# Redesigning a minibinder for a Streptomyces protease

The target is the extracellular small neutral protease from Streptomyces.

Target sequence: TVTVTYDPSNAPSFQQEIANAAQIWNSSVRNVQLRAGGNADFSYYEGNDSRGSYAQTDGHGRGYIFLDYQQNQQYDSTRVTAHETGHVLGLPDHYQGPCSELMSGGGPGPSCTNPYPNAQERSRVNALWANG

Starting binder: MKLKKVLYASRGGEQYAALVPEDSGFNVSPSEFVPITEEEKEILVALDDDDPDVIRIRERILNK

Predicted complex (target, then binder):
């Protein structure tokens, strides 16, 4: 199991959602575990961006996530946060997927509140992290 | 000359990749990013840099 450290301190408005997203991923996968801390592998930020929330990442635990205020008010904020965290863990967008897929993001619309990865997404993250 | 690494950006259901120097940070100009497909991202994140499919995708990103 590889530990990936995240820094939530630059997203004070989303502390609960970040903690929830980390717990969701930690209970969903075995080969990687997320832990809060300074000097982290990736960081959460917040603000206003007309393009919404996003991740910029190497796809293997390093980078940053930007959480857009308006999107997180319109969509389930824990789902948005868990979705962006999935990108840092290596998952692509599957925008045209159903609400049961975390990585469909906003595609199913704001009524979709599911913040959990499905079995295929869980298996994919475990495979990506099997060798560290 | 340093080896290049792949960075990913995902916004509004669209996915992008950039090839940047190994020592580059993560706050990279939007002009460096090229659209990629879901399949291309899966290949890039999962397979070794010497895989023929990885090489082909990296070359497309560099040349566009």
């Amino acid at each position: 199991t590889v530990t990936v450290t995240y820094d939530p301190s630059n997203a004070p408005s989303f502390q609960q959602e970040i903690a929830n997203a980390a717990q969701i991923w930690n209970s969903s996968v075995r080969n990687v575990q997320l832990r809060a801390g300074g000097n982290a592998d990736f960081s959460y930020y917040e603000g206003n961006d007309s393009r919404g929330s996003y991740a910029q990442t190497d796809g293997h635990g390093r980078g940053y996530i930007f959480l857009d205020y308006q999107q997180n008010q319109q969509y389930d904020s824990t789902r948005v946060t868990a979705h962006e965290t999935g990108h840092v863990l290596g998952l692509p967008d599957h925008y045209q997927g159903p609400c049961s897929e975390l990585m469909s993001g906003g595609g199913p619309g704001p009524s979709c509140t599911n913040p959990y990865p499905n079995a295929q997404e869980r298996s994919r993250v475990n495979a990506l992290w099997a060798n560290g | 000359m340093k080896l290049k690494k792949v960075l990913y950006a995902s916004r509004g259901g669209e996915q992008y990749a950039a090839l940047v120097p190994e020592d580059s940070g993560f706050n990279v100009s939007p002009s460096e990013f090229v659209p990629i497909t879901e399949e291309e991202k899966e290949i890039l994140v999962a397979l070794d840099d010497d895989d023929p499919d990885v090489i082909r995708i990296r070359e497309r990103i560099l040349n566009k």

All structures and effects on binding described here are computed by a prediction model rather than measured.

## 1. A46->T

Q: What does A46->T do in the binder's helix?

A: It is predicted to destabilize the complex. A46 only grazes the target's R124 and L128, yet with threonine the model cannot place the binder reliably. A branched side chain may suit this helical position poorly. The starting design remains the reference, the design each variant is built on and compared with.

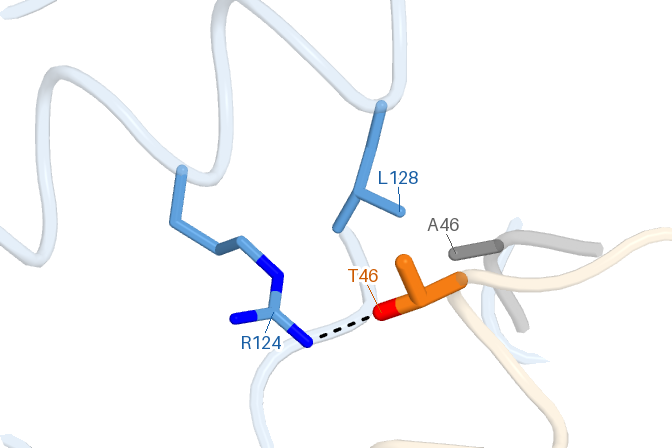
A46->T beside target R124 and L128, with the old side chain in gray, the new one in orange and target residues in blue. Dashes in these pictures mark polar contacts in a single prediction; the text goes by what most predictions agree on, which may be fewer bonds.

## 2. E38->N

Q: How does E38->N, earlier in the same helix, fare?

A: Predicted binding is about the same, so the reference keeps E38. Glutamate rests against the target's D93 and H94, whereas asparagine meets P92 and hydrogen-bonds to the D93 backbone, apparently an even trade.

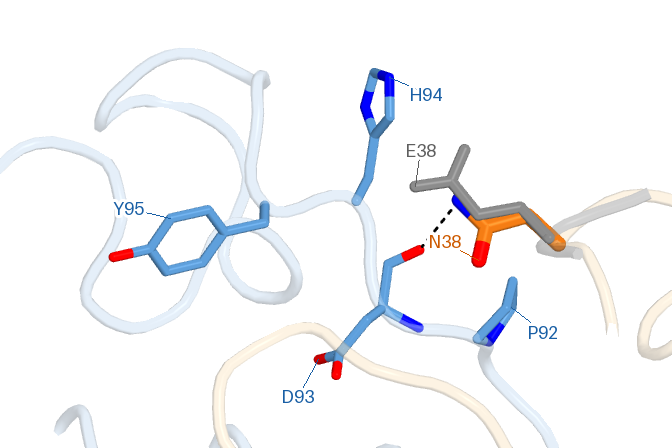
E38->N with target P92, D93, H94 and Y95.

## 3. V6->R

Q: What happens with V6->R in the binder's first strand?

A: The variant is less likely to bind, by the model, and is dropped. Valine brushes the target's T57 and D58, while arginine leaves the binding arrangement uncertain. Losing a strand-favoring residue for a long, charged one may be the cause.

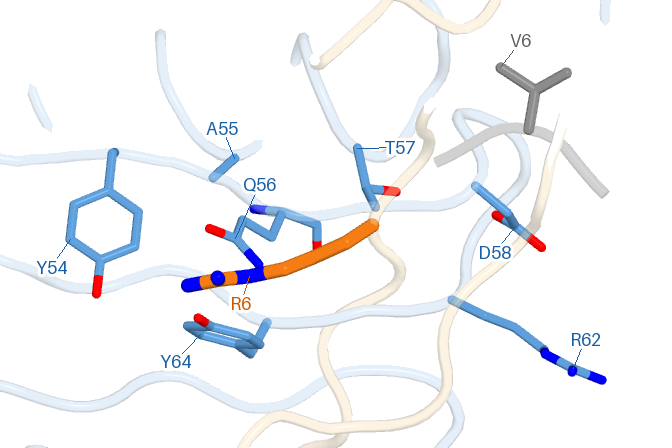
V6->R laid onto the earlier design's pose, near target Y54 through D58, R62 and Y64.

## 4. K5->L

Q: What about K5->L, next door on that strand?

A: This is a predicted loss, and K5 stays. Lysine has no consistent target partner here, and the leucine variant has no dependable placement, so contacts do not explain the result.

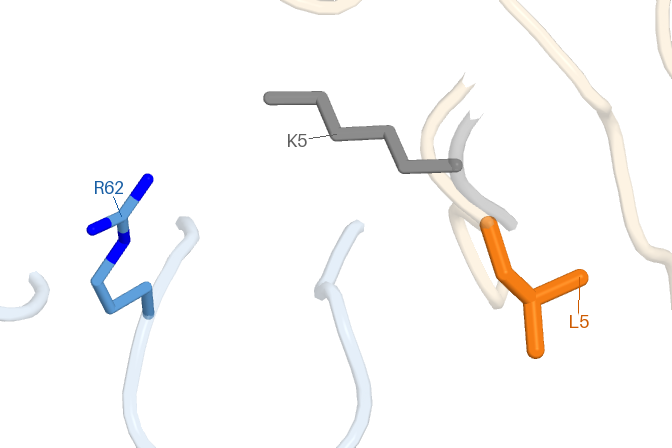
K5->L laid onto the earlier design's pose, with target R62.

## 5. F26->A

Q: What is the effect of F26->A in a binder loop?

A: The replacement is predicted to diminish binding and is not kept. F26 lies against the target's T57, D58, R62, G63 and Y64, and its backbone hydrogen-bonds to Q56. With alanine the model finds no convincing fit, perhaps because a methyl group covers so little of that surface.

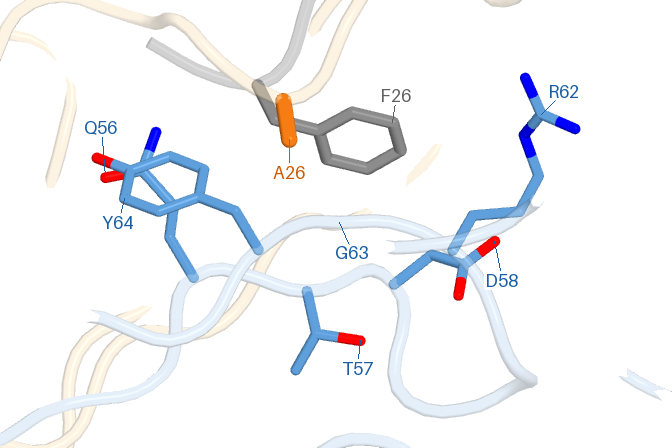
F26->A among target Q56, T57, D58, R62, G63 and Y64.

## 6. S10->V

Q: How does the first strand respond to S10->V?

A: The variant is expected to be a weaker binder, so S10 remains. Serine pairs its backbone with the target's A55 and touches H87. Valine makes the docking uncertain, possibly because it adds bulk and removes a hydroxyl in a polar spot.

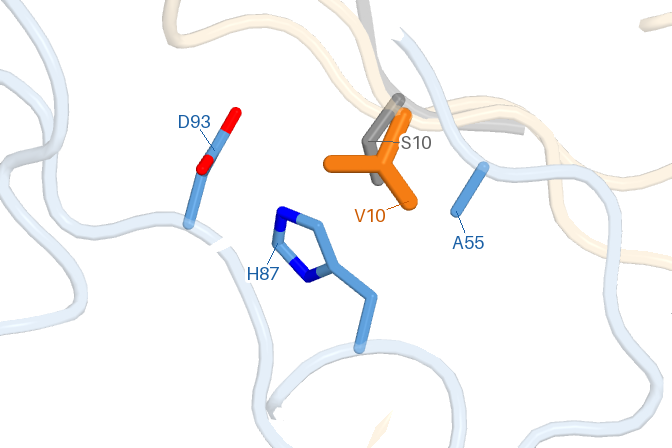
S10->V with target A55, H87 and D93.

## 7. Y8->N

Q: What follows from Y8->N in the same strand?

A: The model predicts a less stable complex, and Y8 is retained. Tyrosine shares a backbone hydrogen bond with the target's T57 and lies along T57, D58 and G59. The asparagine variant cannot be placed with confidence. This smaller residue is a poorer strand former, which may undermine the pairing.

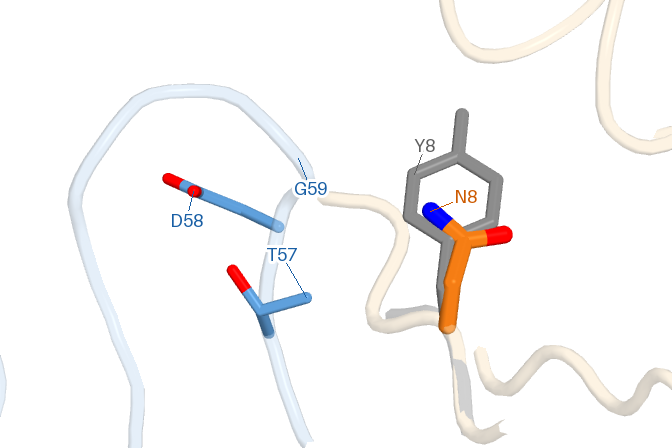
Y8->N alongside target T57, D58 and G59.

## 8. R11->Y

Q: What does R11->Y do in the loop after that strand?

A: It is predicted to boost binding, and the variant becomes the reference. Both side chains contact the target's R51 and Y54, but arginine puts a positive charge close to that of R51. Neutral tyrosine probably relieves the repulsion. The gain comes even though binder A9 loosens its contact with target Q56 and binder S10 loses its backbone bond to target A55.

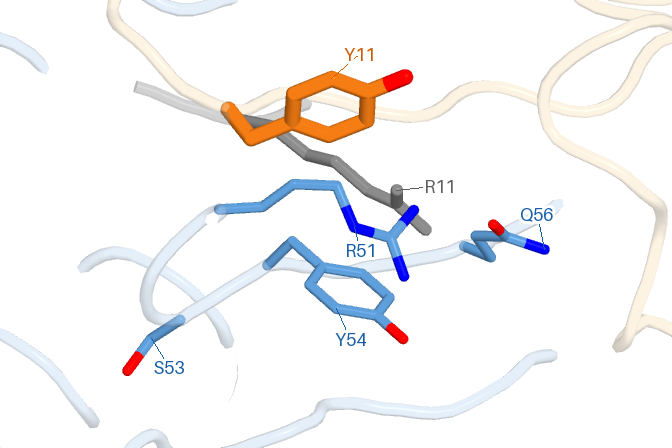
R11->Y near target R51, S53, Y54 and Q56.

## 9. E38->L

Q: Back in the helix, how does E38->L compare?

A: It is a predicted loss and is set aside. In the reference, E38 touches the target's P92 and H94. Leucine reaches only P92, and binder E42 loses its own contact with that proline. Since asparagine is tolerated in variant 2, the position may prefer a polar side chain without needing a charge.

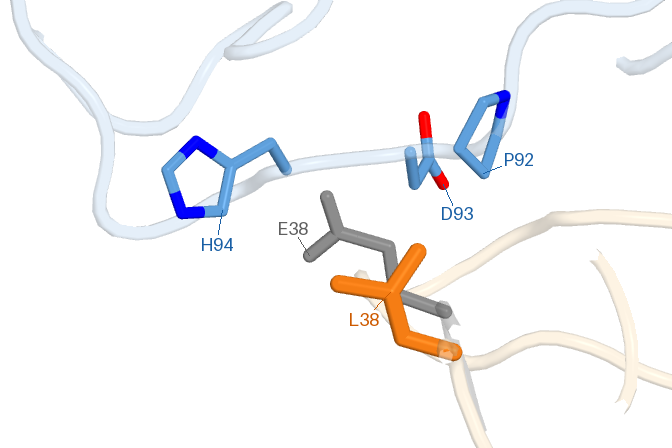
E38->L beside target P92, D93 and H94.

## 10. E42->Q

Q: What comes of E42->Q, one helical turn along?

A: The prediction hardly moves, and E42 stays. Glutamate and glutamine both lean on the target's P92, suggesting that their shared shape matters more than charge in this design.

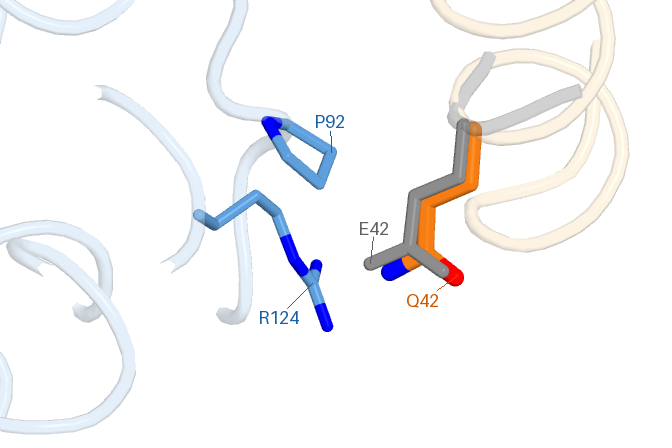
E42->Q with target P92 and R124.

## 11. A46->K

Q: How does A46->K fare in the helix?

A: By the model, this variant is less likely to bind, so the reference stands. A faint contact with the target's L128 gives way to one with R124. Like charges may repel, but neutral threonine also does worse here, so a preference for small, helix-favoring alanine fits both results better.

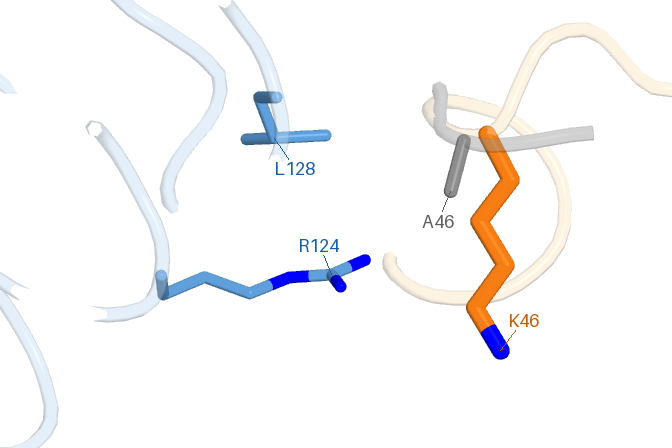
A46->K near target R124 and L128.

## 12. K41->W

Q: What happens with K41->W, also in the helix?

A: The predicted gain is large, and this variant becomes the reference. Lysine touches the target's P92 and hydrogen-bonds to the L91 backbone. Tryptophan spreads across H87, L91 and P92 and bonds to the G90 backbone. Its broad ring probably buries more surface while still offering a hydrogen-bond donor.

Elsewhere, binder S10 regains its backbone bond to target A55 and adds hydrogen bonds to H87 and D93, while binder Q15 stops packing against D93.

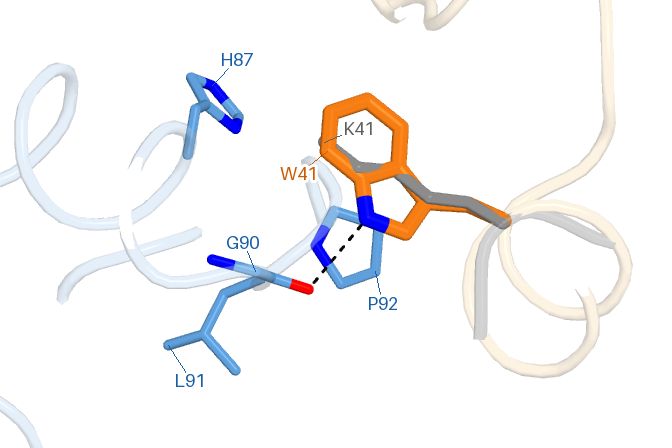
K41->W with target H87, G90, L91 and P92.

## 13. F33->Y

Q: What is the effect of F33->Y in a binder loop?

A: Expected binding is essentially unchanged, and F33 is kept. Phenylalanine sits against the target's Q56, which tyrosine only skims. Binder L7 gains contact with target D58 as binder F26 loses its backbone bond to Q56, changes that may cancel out.

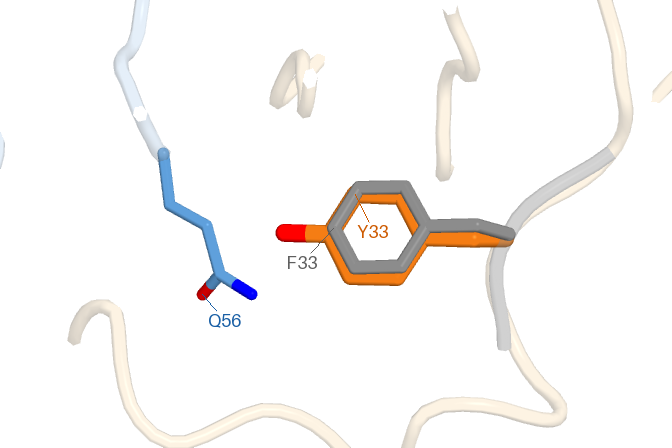
F33->Y beside target Q56.

## 14. A9->S

Q: What does A9->S do in the first strand?

A: It is predicted to stabilize the complex greatly, and it joins Y11 and W41 in the reference. Alanine makes only glancing contact with the target's A55 and Q56. Serine pairs backbones with A55, rests against H87 and hydrogen-bonds to H87 and D93, the role previously played by binder S10.

Likewise, binder L7 takes over the backbone bond to target T57 from binder Y8, which leaves T57 and D58, and binder V6 now meets target Q56. The strand appears to slide by one residue, perhaps because the new hydroxyl lets position 9 occupy the polar site. In this arrangement, binder Y11 nestles among target residues including Y75, R79, V80 and H83.

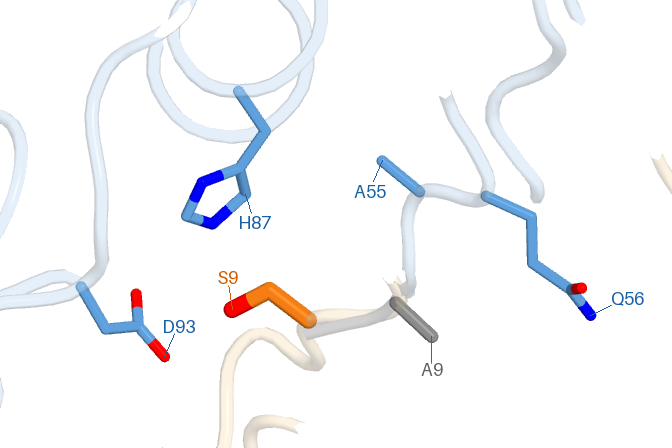
A9->S with target A55, Q56, H87 and D93.

## 15. F26->D

Q: How does the loop replacement F26->D compare?

A: Predicted binding holds about level, and F26 stays. Aspartate keeps only target Y64 from the ring's broad footprint, but gains a hydrogen bond from its backbone to Q56. Binder Y8 loses packing against target R51 and Q56, as does binder Y11 against target R79.

Given the alanine result in variant 5, either aspartate suits the loop better than alanine or the remodelled interface depends less on the ring. These variants cannot separate the two explanations.

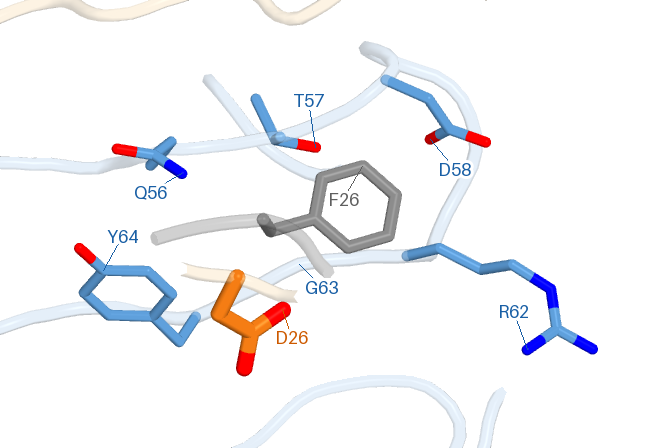
F26->D among target Q56, T57, D58, R62, G63 and Y64.

## 16. G12->T

Q: What about G12->T in the loop after the first strand?

A: The model sees neither a clear gain nor a loss, so G12 remains. Glycine lightly touches the target's Q71 and Y95, and threonine adds only a slight contact with R51. Neither seems to contribute much directly.

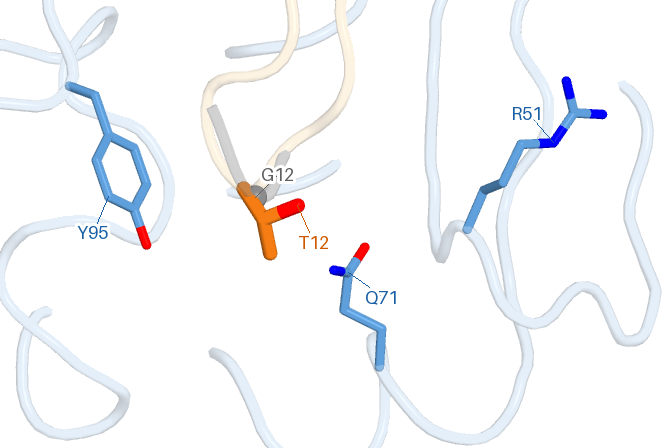
G12->T near target R51, Q71 and Y95.

## What this target wants from a binder

The best design overall combines A9->S, R11->Y and K41->W, and is expected to be a much stronger binder than the starting design.

Final binder: MKLKKVLYSSYGGEQYAALVPEDSGFNVSPSEFVPITEEEWEILVALDDDDPDVIRIRERILNK

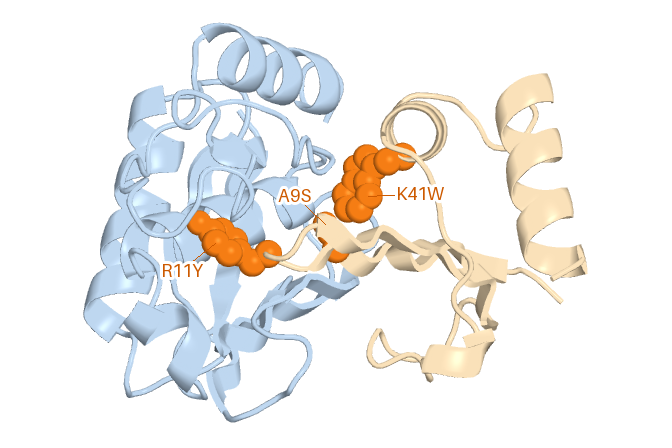
The whole final complex, with the target in pale blue, the binder in pale orange and the side chains from A9->S, R11->Y and K41->W as orange spheres.

The predictions favor a binder strand that pairs with the target's strand, through binder L7 to target T57 and binder S9 to target A55. Position 9 suits a small hydroxyl-bearing side chain facing target H87 and D93. At position 11 they favor a neutral aromatic: in the confidently modelled final interface, Y11 lies against target Y75, R79, V80 and H83 and makes backbone bonds with S53 and G106.

On the helix, they favor a large aromatic hydrogen-bond donor at 41, covering target H87, L91 and P92. It is supported by polar residues at 38 and 42, by V45 against target L128, and by alanine at 46. Binder F26 covers the patch around target Y64, although aspartate does about as well in the final design.

The predictions argue against a positive charge near target R51, leucine at binder position 38, and threonine or lysine at 46. In the starting design they also disfavor F26->A and the strand replacements K5->L, V6->R, Y8->N and S10->V, all untested after the strand's apparent shift.